Biochemist: The target is an antitoxin SocA-like Panacea domain-containing protein from Dyadobacter.

Target sequence: MKIDENRMELINILLYVISKLGTADYHKIFKILYFAEQEHIRRFGQKLLNDDYVAMKYGPVPSNAYDILKSVSNGDLNNYFCLAGEHSFKAVSEPNLDYLSESEVSCINNSIESFGSLTFSERTDKSHDDAYNAVKLNHKMDIFEIGRVGGASEDTLHYLQENLETKRMFK

Starting minibinder: STPEERRDRVRALFEEHGVDFQALAQRLAQVDEEDYFEVIAGFFPGVSFTQVAEIAIVFQDGRDRHPDRFGSFSSIDDMVAALR

Structure prediction before any mutation:
């Protein structure tokens, strides 16, 4: 079975986050990534994950990253991750940093430092922001609203829009 | 994609996976919308996150538009037809 380039990028981002956290559950992993996403858009006008965030009961969830970690629970990807509990994971290989930019690493590290010791309830409350509340449950969140909540200027959001349109044109 | 295209994909998922629509609808009538994803994932164990979310959206629409009939639609086709 072939793993495509986007899947490898997500696997290695997940490896990086989980390696830094040690053992982490779905909720913690995904909220760390969500807050890192906000900073990355604000600072660089680019997405961190090539994924969609969906408004779920306990906050935003990146849909493809979820499927990757769910496949570990089903016995897949054992060369990258192992279960540490019913909903918790541990990295069993080193992330391949060729898949992560310096800006992505910087924003993930900042998110872990700022939010890594929050409780489940604190992460949930913080992630129930204006971007989350702008959509109904189970609906995709708007990446421009995610950036705006994270403090991105309108100029930065315009740059994000142009980058996304440029990527669409050359695919 | 449009709500109509989503409904078509959801109808196809019920046919493909042979899920008991009435059992699921009755179960969803007993829970709040915040629990729909988890319940639906249990009825469709082999589908992706996005597929579960789309199924949840169609049931949310069914509850919003037809609260008196929710839980008692006879089939996915009946519920989708009621959403047109």

Structural biologist: Every structure and effect on binding here is computed rather than measured.

Biochemist: What happens with F49->Y and A53->V, both in the binder's helix 4?

Structural biologist: Predicted binding is much weaker. Y49 keeps the phenylalanine's packing against the target's V54, M56, V61, S63 and Y66, and its backbone hydrogen bond to D67. A53 only grazes the target's N138, whereas V53 rests against V54. The added hydroxyl may be poorly accommodated in this largely nonpolar patch, or the valine may crowd it.

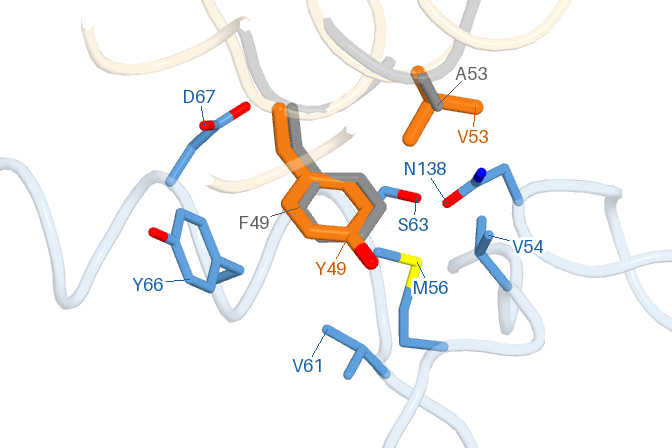
F49->Y and A53->V near the target's V54, M56, Y66 and N138, with old side chains gray, new ones orange and target residues blue. Dashes in these pictures mark polar contacts in a single prediction; the discussion ignores those that don't recur across predictions.

Biochemist: And F49->W?

Structural biologist: It ranks far lower than the starting design. The model finds no reliable placement for this binder. I infer that the larger indole does not fit where the phenyl ring sits.

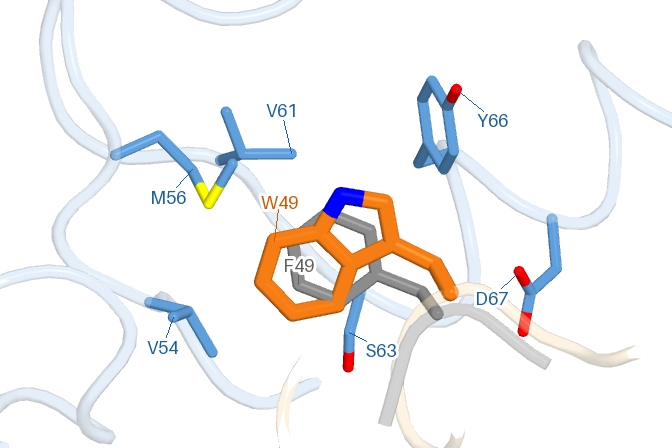
F49->W with the target's V54, M56, V61 and Y66.

Biochemist: How does D35->S, in helix 3, fare?

Structural biologist: It underperforms in silico. The binder's D35 forms a salt bridge with the target's K57, on a loop, while S35 makes no lasting contact. Serine is short and uncharged, so losing the ion pair is the likely cost.

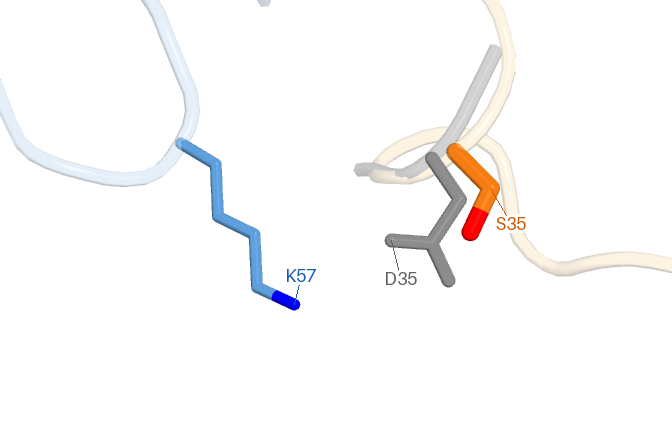
D35->S beside the target's K57.

Biochemist: What about F49->W together with I57->V?

Structural biologist: That candidate is far less likely to bind, by the model. The binder's I57 normally lies against the target's N138 and H139, but here the docking is too uncertain to read. Tryptophan alone does similar damage, so we learn little about the valine.

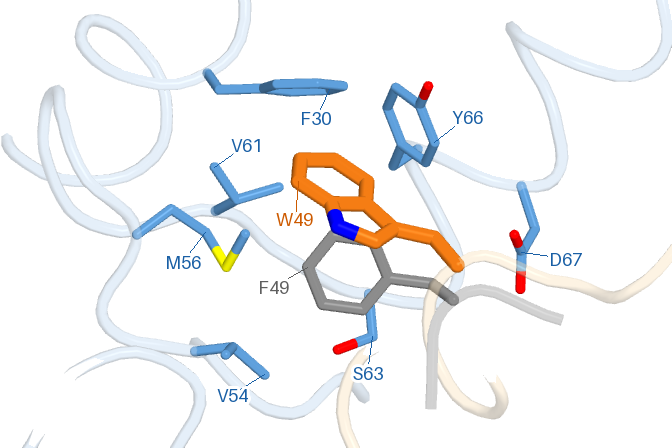
F49->W in the double change, with the target's F30, V54, M56 and Y66.

Biochemist: And I57->L by itself?

Structural biologist: It ranks lower. Leucine touches the same target loop residues as isoleucine, N138 and H139, so the contacts don't explain the drop. The two side chains are the same size but branch differently, which may affect the fit.

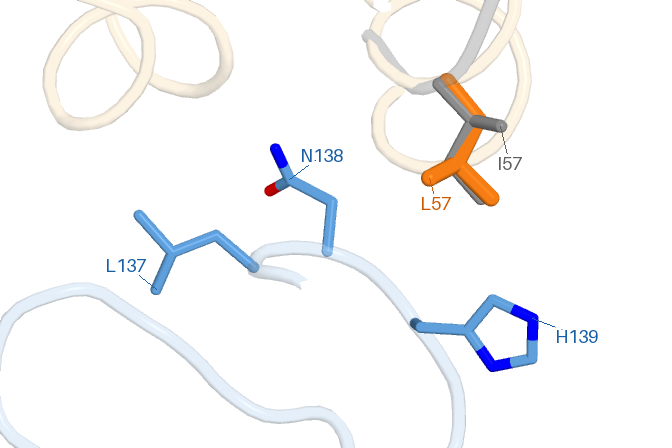
I57->L against the target's L137, N138 and H139.

Biochemist: What does A56->V do in helix 4?

Structural biologist: Predicted binding weakens sharply. Valine touches the target's N138 as alanine does, but the binder's I57 loses its packing on that residue and Q60 loses its hydrogen bond to it. A new salt bridge from the binder's E34 to the target's K57 does not compensate. The extra bulk probably holds N138 away from its other partners.

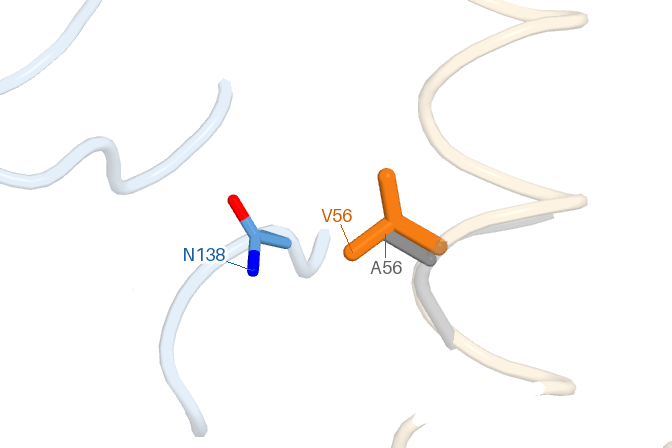
A56->V next to the target's N138.

Biochemist: How about F37->K in helix 3 with Q60->S in helix 4?

Structural biologist: The pair underperforms badly in silico, with no dependable binding mode. In the starting design, F37 lies against the target's M56, and Q60 hydrogen-bonds to N138 and the backbone of L137. Lysine puts a charge beside a nonpolar methionine, and serine may be too short for those bonds. Either could be responsible.

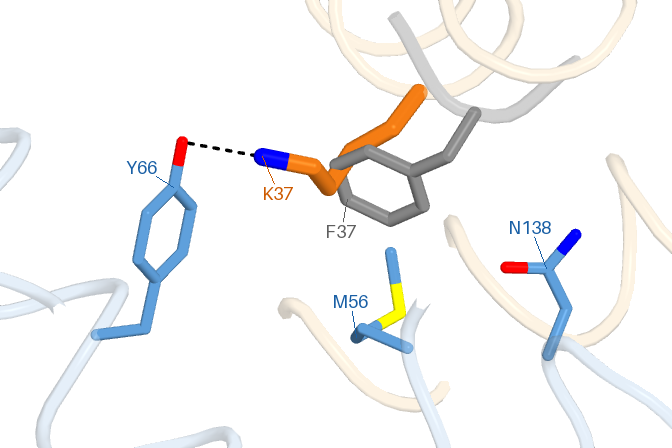
F37->K near the target's M56, Y66 and N138.

Biochemist: What comes of D64->E, also in helix 4?

Structural biologist: Predicted binding is stronger, making this the best design so far, and E64 is carried forward. Both acids form a salt bridge with the target's K136, so there is no new contact. Glutamate's extra methylene may let it reach the lysine more comfortably, and it generally suits a helix better than aspartate.

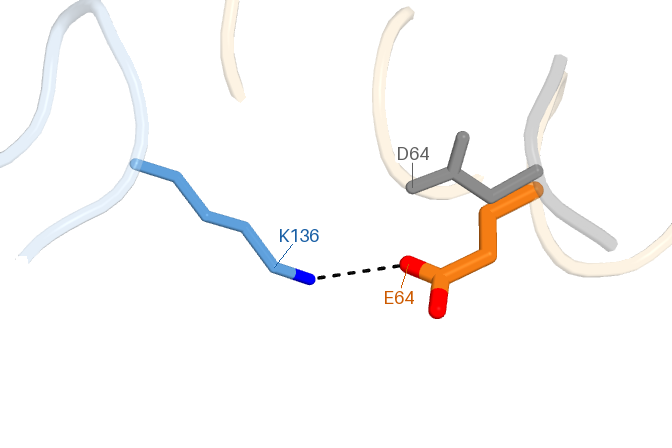
D64->E with the target's K136.

Biochemist: And I40->V, in helix 3?

Structural biologist: It ranks about level with the best design so far and is not kept. Neither residue has a persistent contact with the target, which may be why removing a methyl group matters so little.

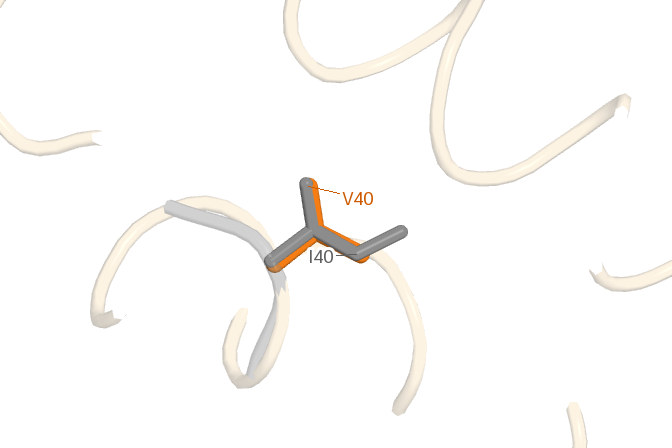
I40->V, with no target residue close enough to be drawn.

Biochemist: Suppose I40->V is combined with E33->V in the same helix?

Structural biologist: That is less likely to bind, by the model. The binder's E33 brushes the target's L137 and N138, and V33 brushes only L137. Since I40->V is neutral alone, suspicion falls on E33->V. Such faint contacts explain little, though valine is also less favorable in a helix.

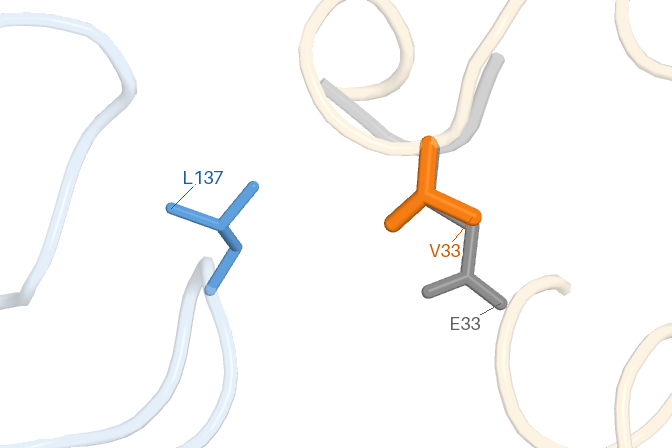
E33->V near the target's L137.

Biochemist: What about D35->S with F37->K?

Structural biologist: This candidate ranks far lower. Position 35 again loses its salt bridge to the target's K57, although the binder's E34 picks one up. K37 still touches the target's M56, but a flexible, charged chain is probably a poor substitute for an aromatic face. D35->S alone costs less in the starting design, suggesting that the lysine adds to the loss.

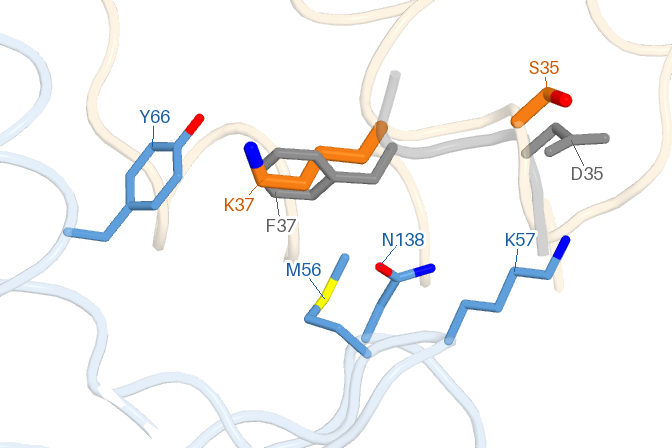
F37->K and D35->S with the target's M56, K57, Y66 and N138.

Biochemist: And F37->H with F49->Y?

Structural biologist: Binding is predicted to be much weaker. H37 still rests on the target's M56, and Y49 keeps the contacts of F49, so the pattern offers no explanation. Both changes make a ring more polar, which could be costly on burial, but I cannot separate their effects.

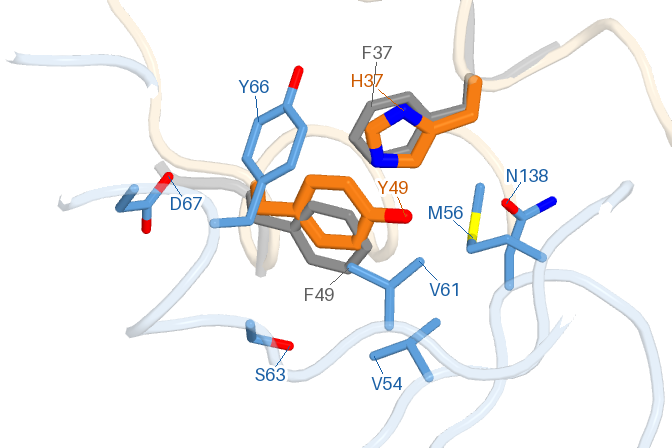
F49->Y and F37->H near the target's V54, M56, V61 and Y66.

Biochemist: How does F49->L do alongside A53->V?

Structural biologist: It underperforms by a wide margin in silico. The best design so far has F49 in the patch around the target's V61 and Y66, and A53 against N138, but this candidate cannot be placed with confidence. The loss of the ring, the added bulk at 53, or both could be the cause.

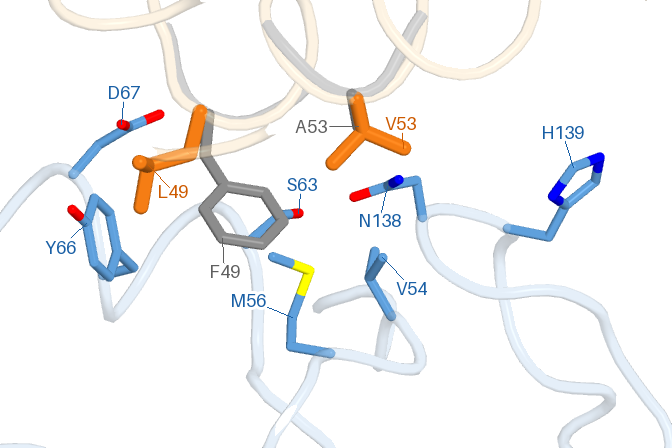
F49->L and A53->V laid onto the earlier design's pose, near the target's V54, M56, Y66 and N138.

Biochemist: What happens with A56->Q?

Structural biologist: It is much less likely to bind, by the model. Alanine sits against the target's N138, whereas with glutamine no trustworthy complex emerges. Glutamine could in principle hydrogen-bond to asparagine, but this result and the valine one both suggest there is room only for a small side chain.

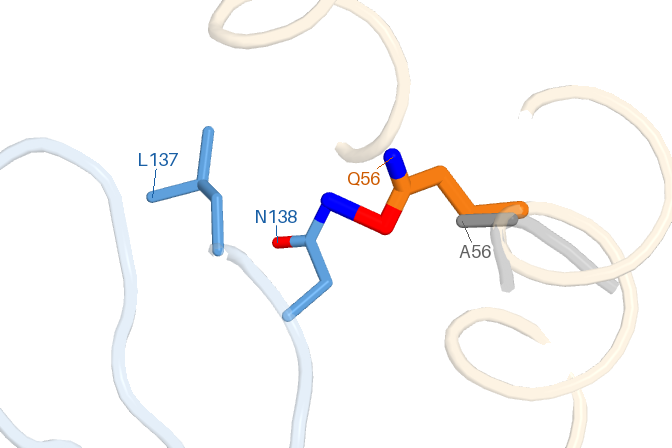
A56->Q beside the target's L137 and N138.

Biochemist: And F49->L alone?

Structural biologist: It ranks far lower. The binder shifts on the target, and L49 retains none of the phenylalanine's contacts. This change is therefore enough for a large drop without A53->V. Being hydrophobic seems insufficient here, perhaps because leucine lacks the ring's broad, flat surface.

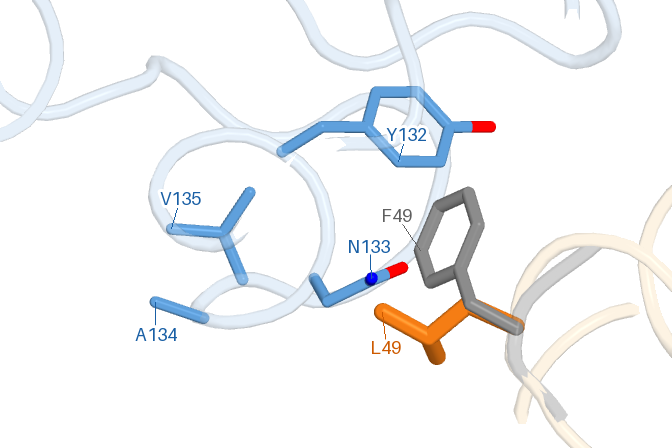
F49->L with the old binder laid onto the new pose, near the target's Y132, N133, A134 and V135.

Biochemist: What about F49->I?

Structural biologist: Predicted binding is far weaker. Isoleucine packs against the target's M56, S63, Y66 and D67 and keeps the backbone hydrogen bond to D67, while the binder's V47 gains a backbone hydrogen bond to K70. But I49 misses V54 and V61 on the target's strands, suggesting it is too short to fill the site.

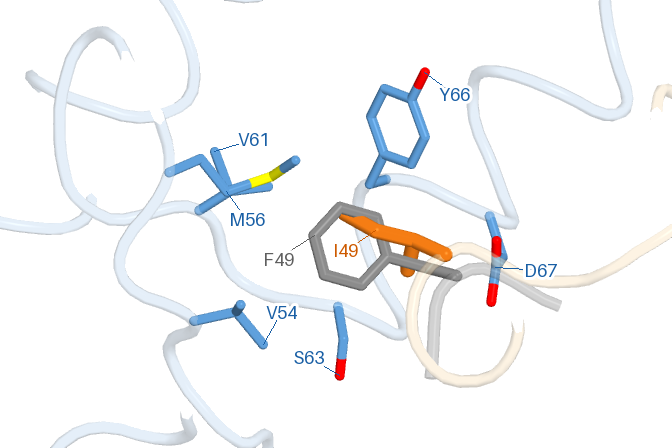
F49->I with the target's V54, M56, V61, Y66 and D67.

Biochemist: How do Y36->W in helix 3 and G62->A in helix 4 fare together?

Structural biologist: They outperform the best design so far in silico, and both are carried forward. Neither position touches the target consistently, before or after, so contacts don't account for the gain. Alanine may steady the helix better than glycine, and tryptophan may improve the binder's own packing, but neither change can be credited individually.

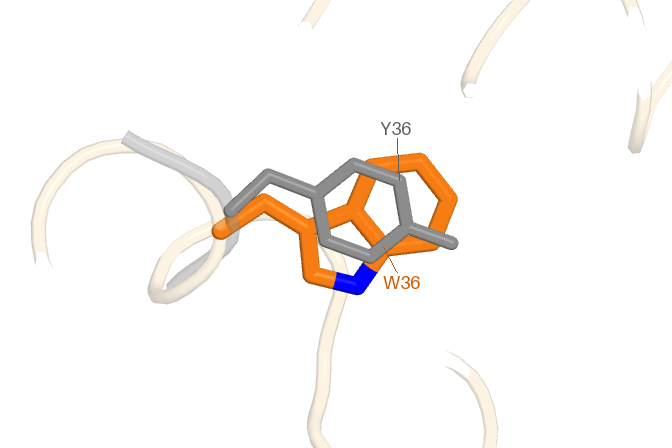
Y36->W, with no target residue close enough to be drawn.

Biochemist: And A53->G?

Structural biologist: It ranks far lower and is not kept. Alanine and glycine both just skim the target's N138, so the contacts leave this unexplained. Glycine may loosen helix 4 near F49, or leave a gap where the methyl group sits.

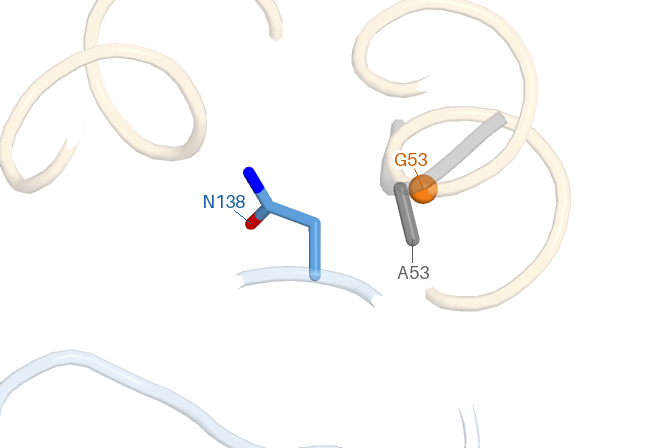
A53->G near the target's N138.

Biochemist: Which design is the best overall?

Structural biologist: The one carrying D64->E, Y36->W and G62->A. It ranks far higher than the starting design, and its interface is predicted with confidence.

Final sequence: STPEERRDRVRALFEEHGVDFQALAQRLAQVDEEDWFEVIAGFFPGVSFTQVAEIAIVFQDARERHPDRFGSFSSIDDMVAALR

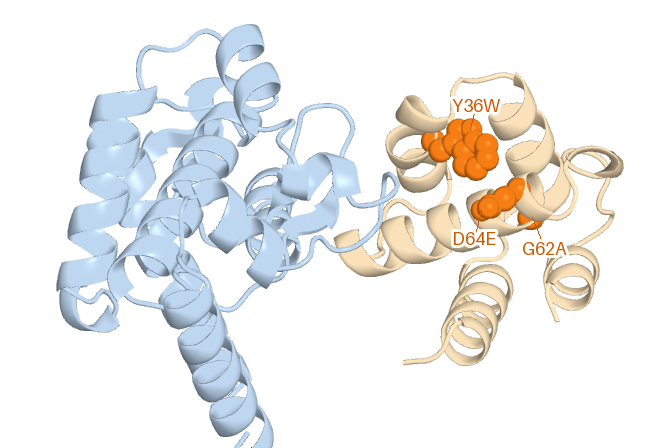
The whole final complex, with the target pale blue, the binder pale orange and side chains that differ from the start as orange spheres.

Biochemist: What does this target want from a binder?

Structural biologist: The predictions favor phenylalanine at binder position 49, packed against the target's V54, M56, V61, S63 and Y66, with a backbone hydrogen bond to D67. Tryptophan, leucine and isoleucine each rank far lower there, as does tyrosine, though it appears only in double changes. Phenylalanine also looks preferable at 37, against the target's M56, again judging from double changes.

Along the target's loop from K136 to H139, the model favors small alanines at binder positions 53 and 56, and isoleucine over leucine at 57. The binder's Q60 supplies hydrogen bonds to L137 and N138, though it is never changed alone. Acids suit the target's lysines: D35 pairs with K57, which the binder's E34 also touches, and glutamate is preferred to aspartate at 64, opposite K136. Away from the interface, W36 and A62 are favored as a pair.

The predictions argue against extra bulk at 56, glycine at 53, removing the charge at 35 and, less certainly, valine at 33 or more polar replacements for either interface phenylalanine.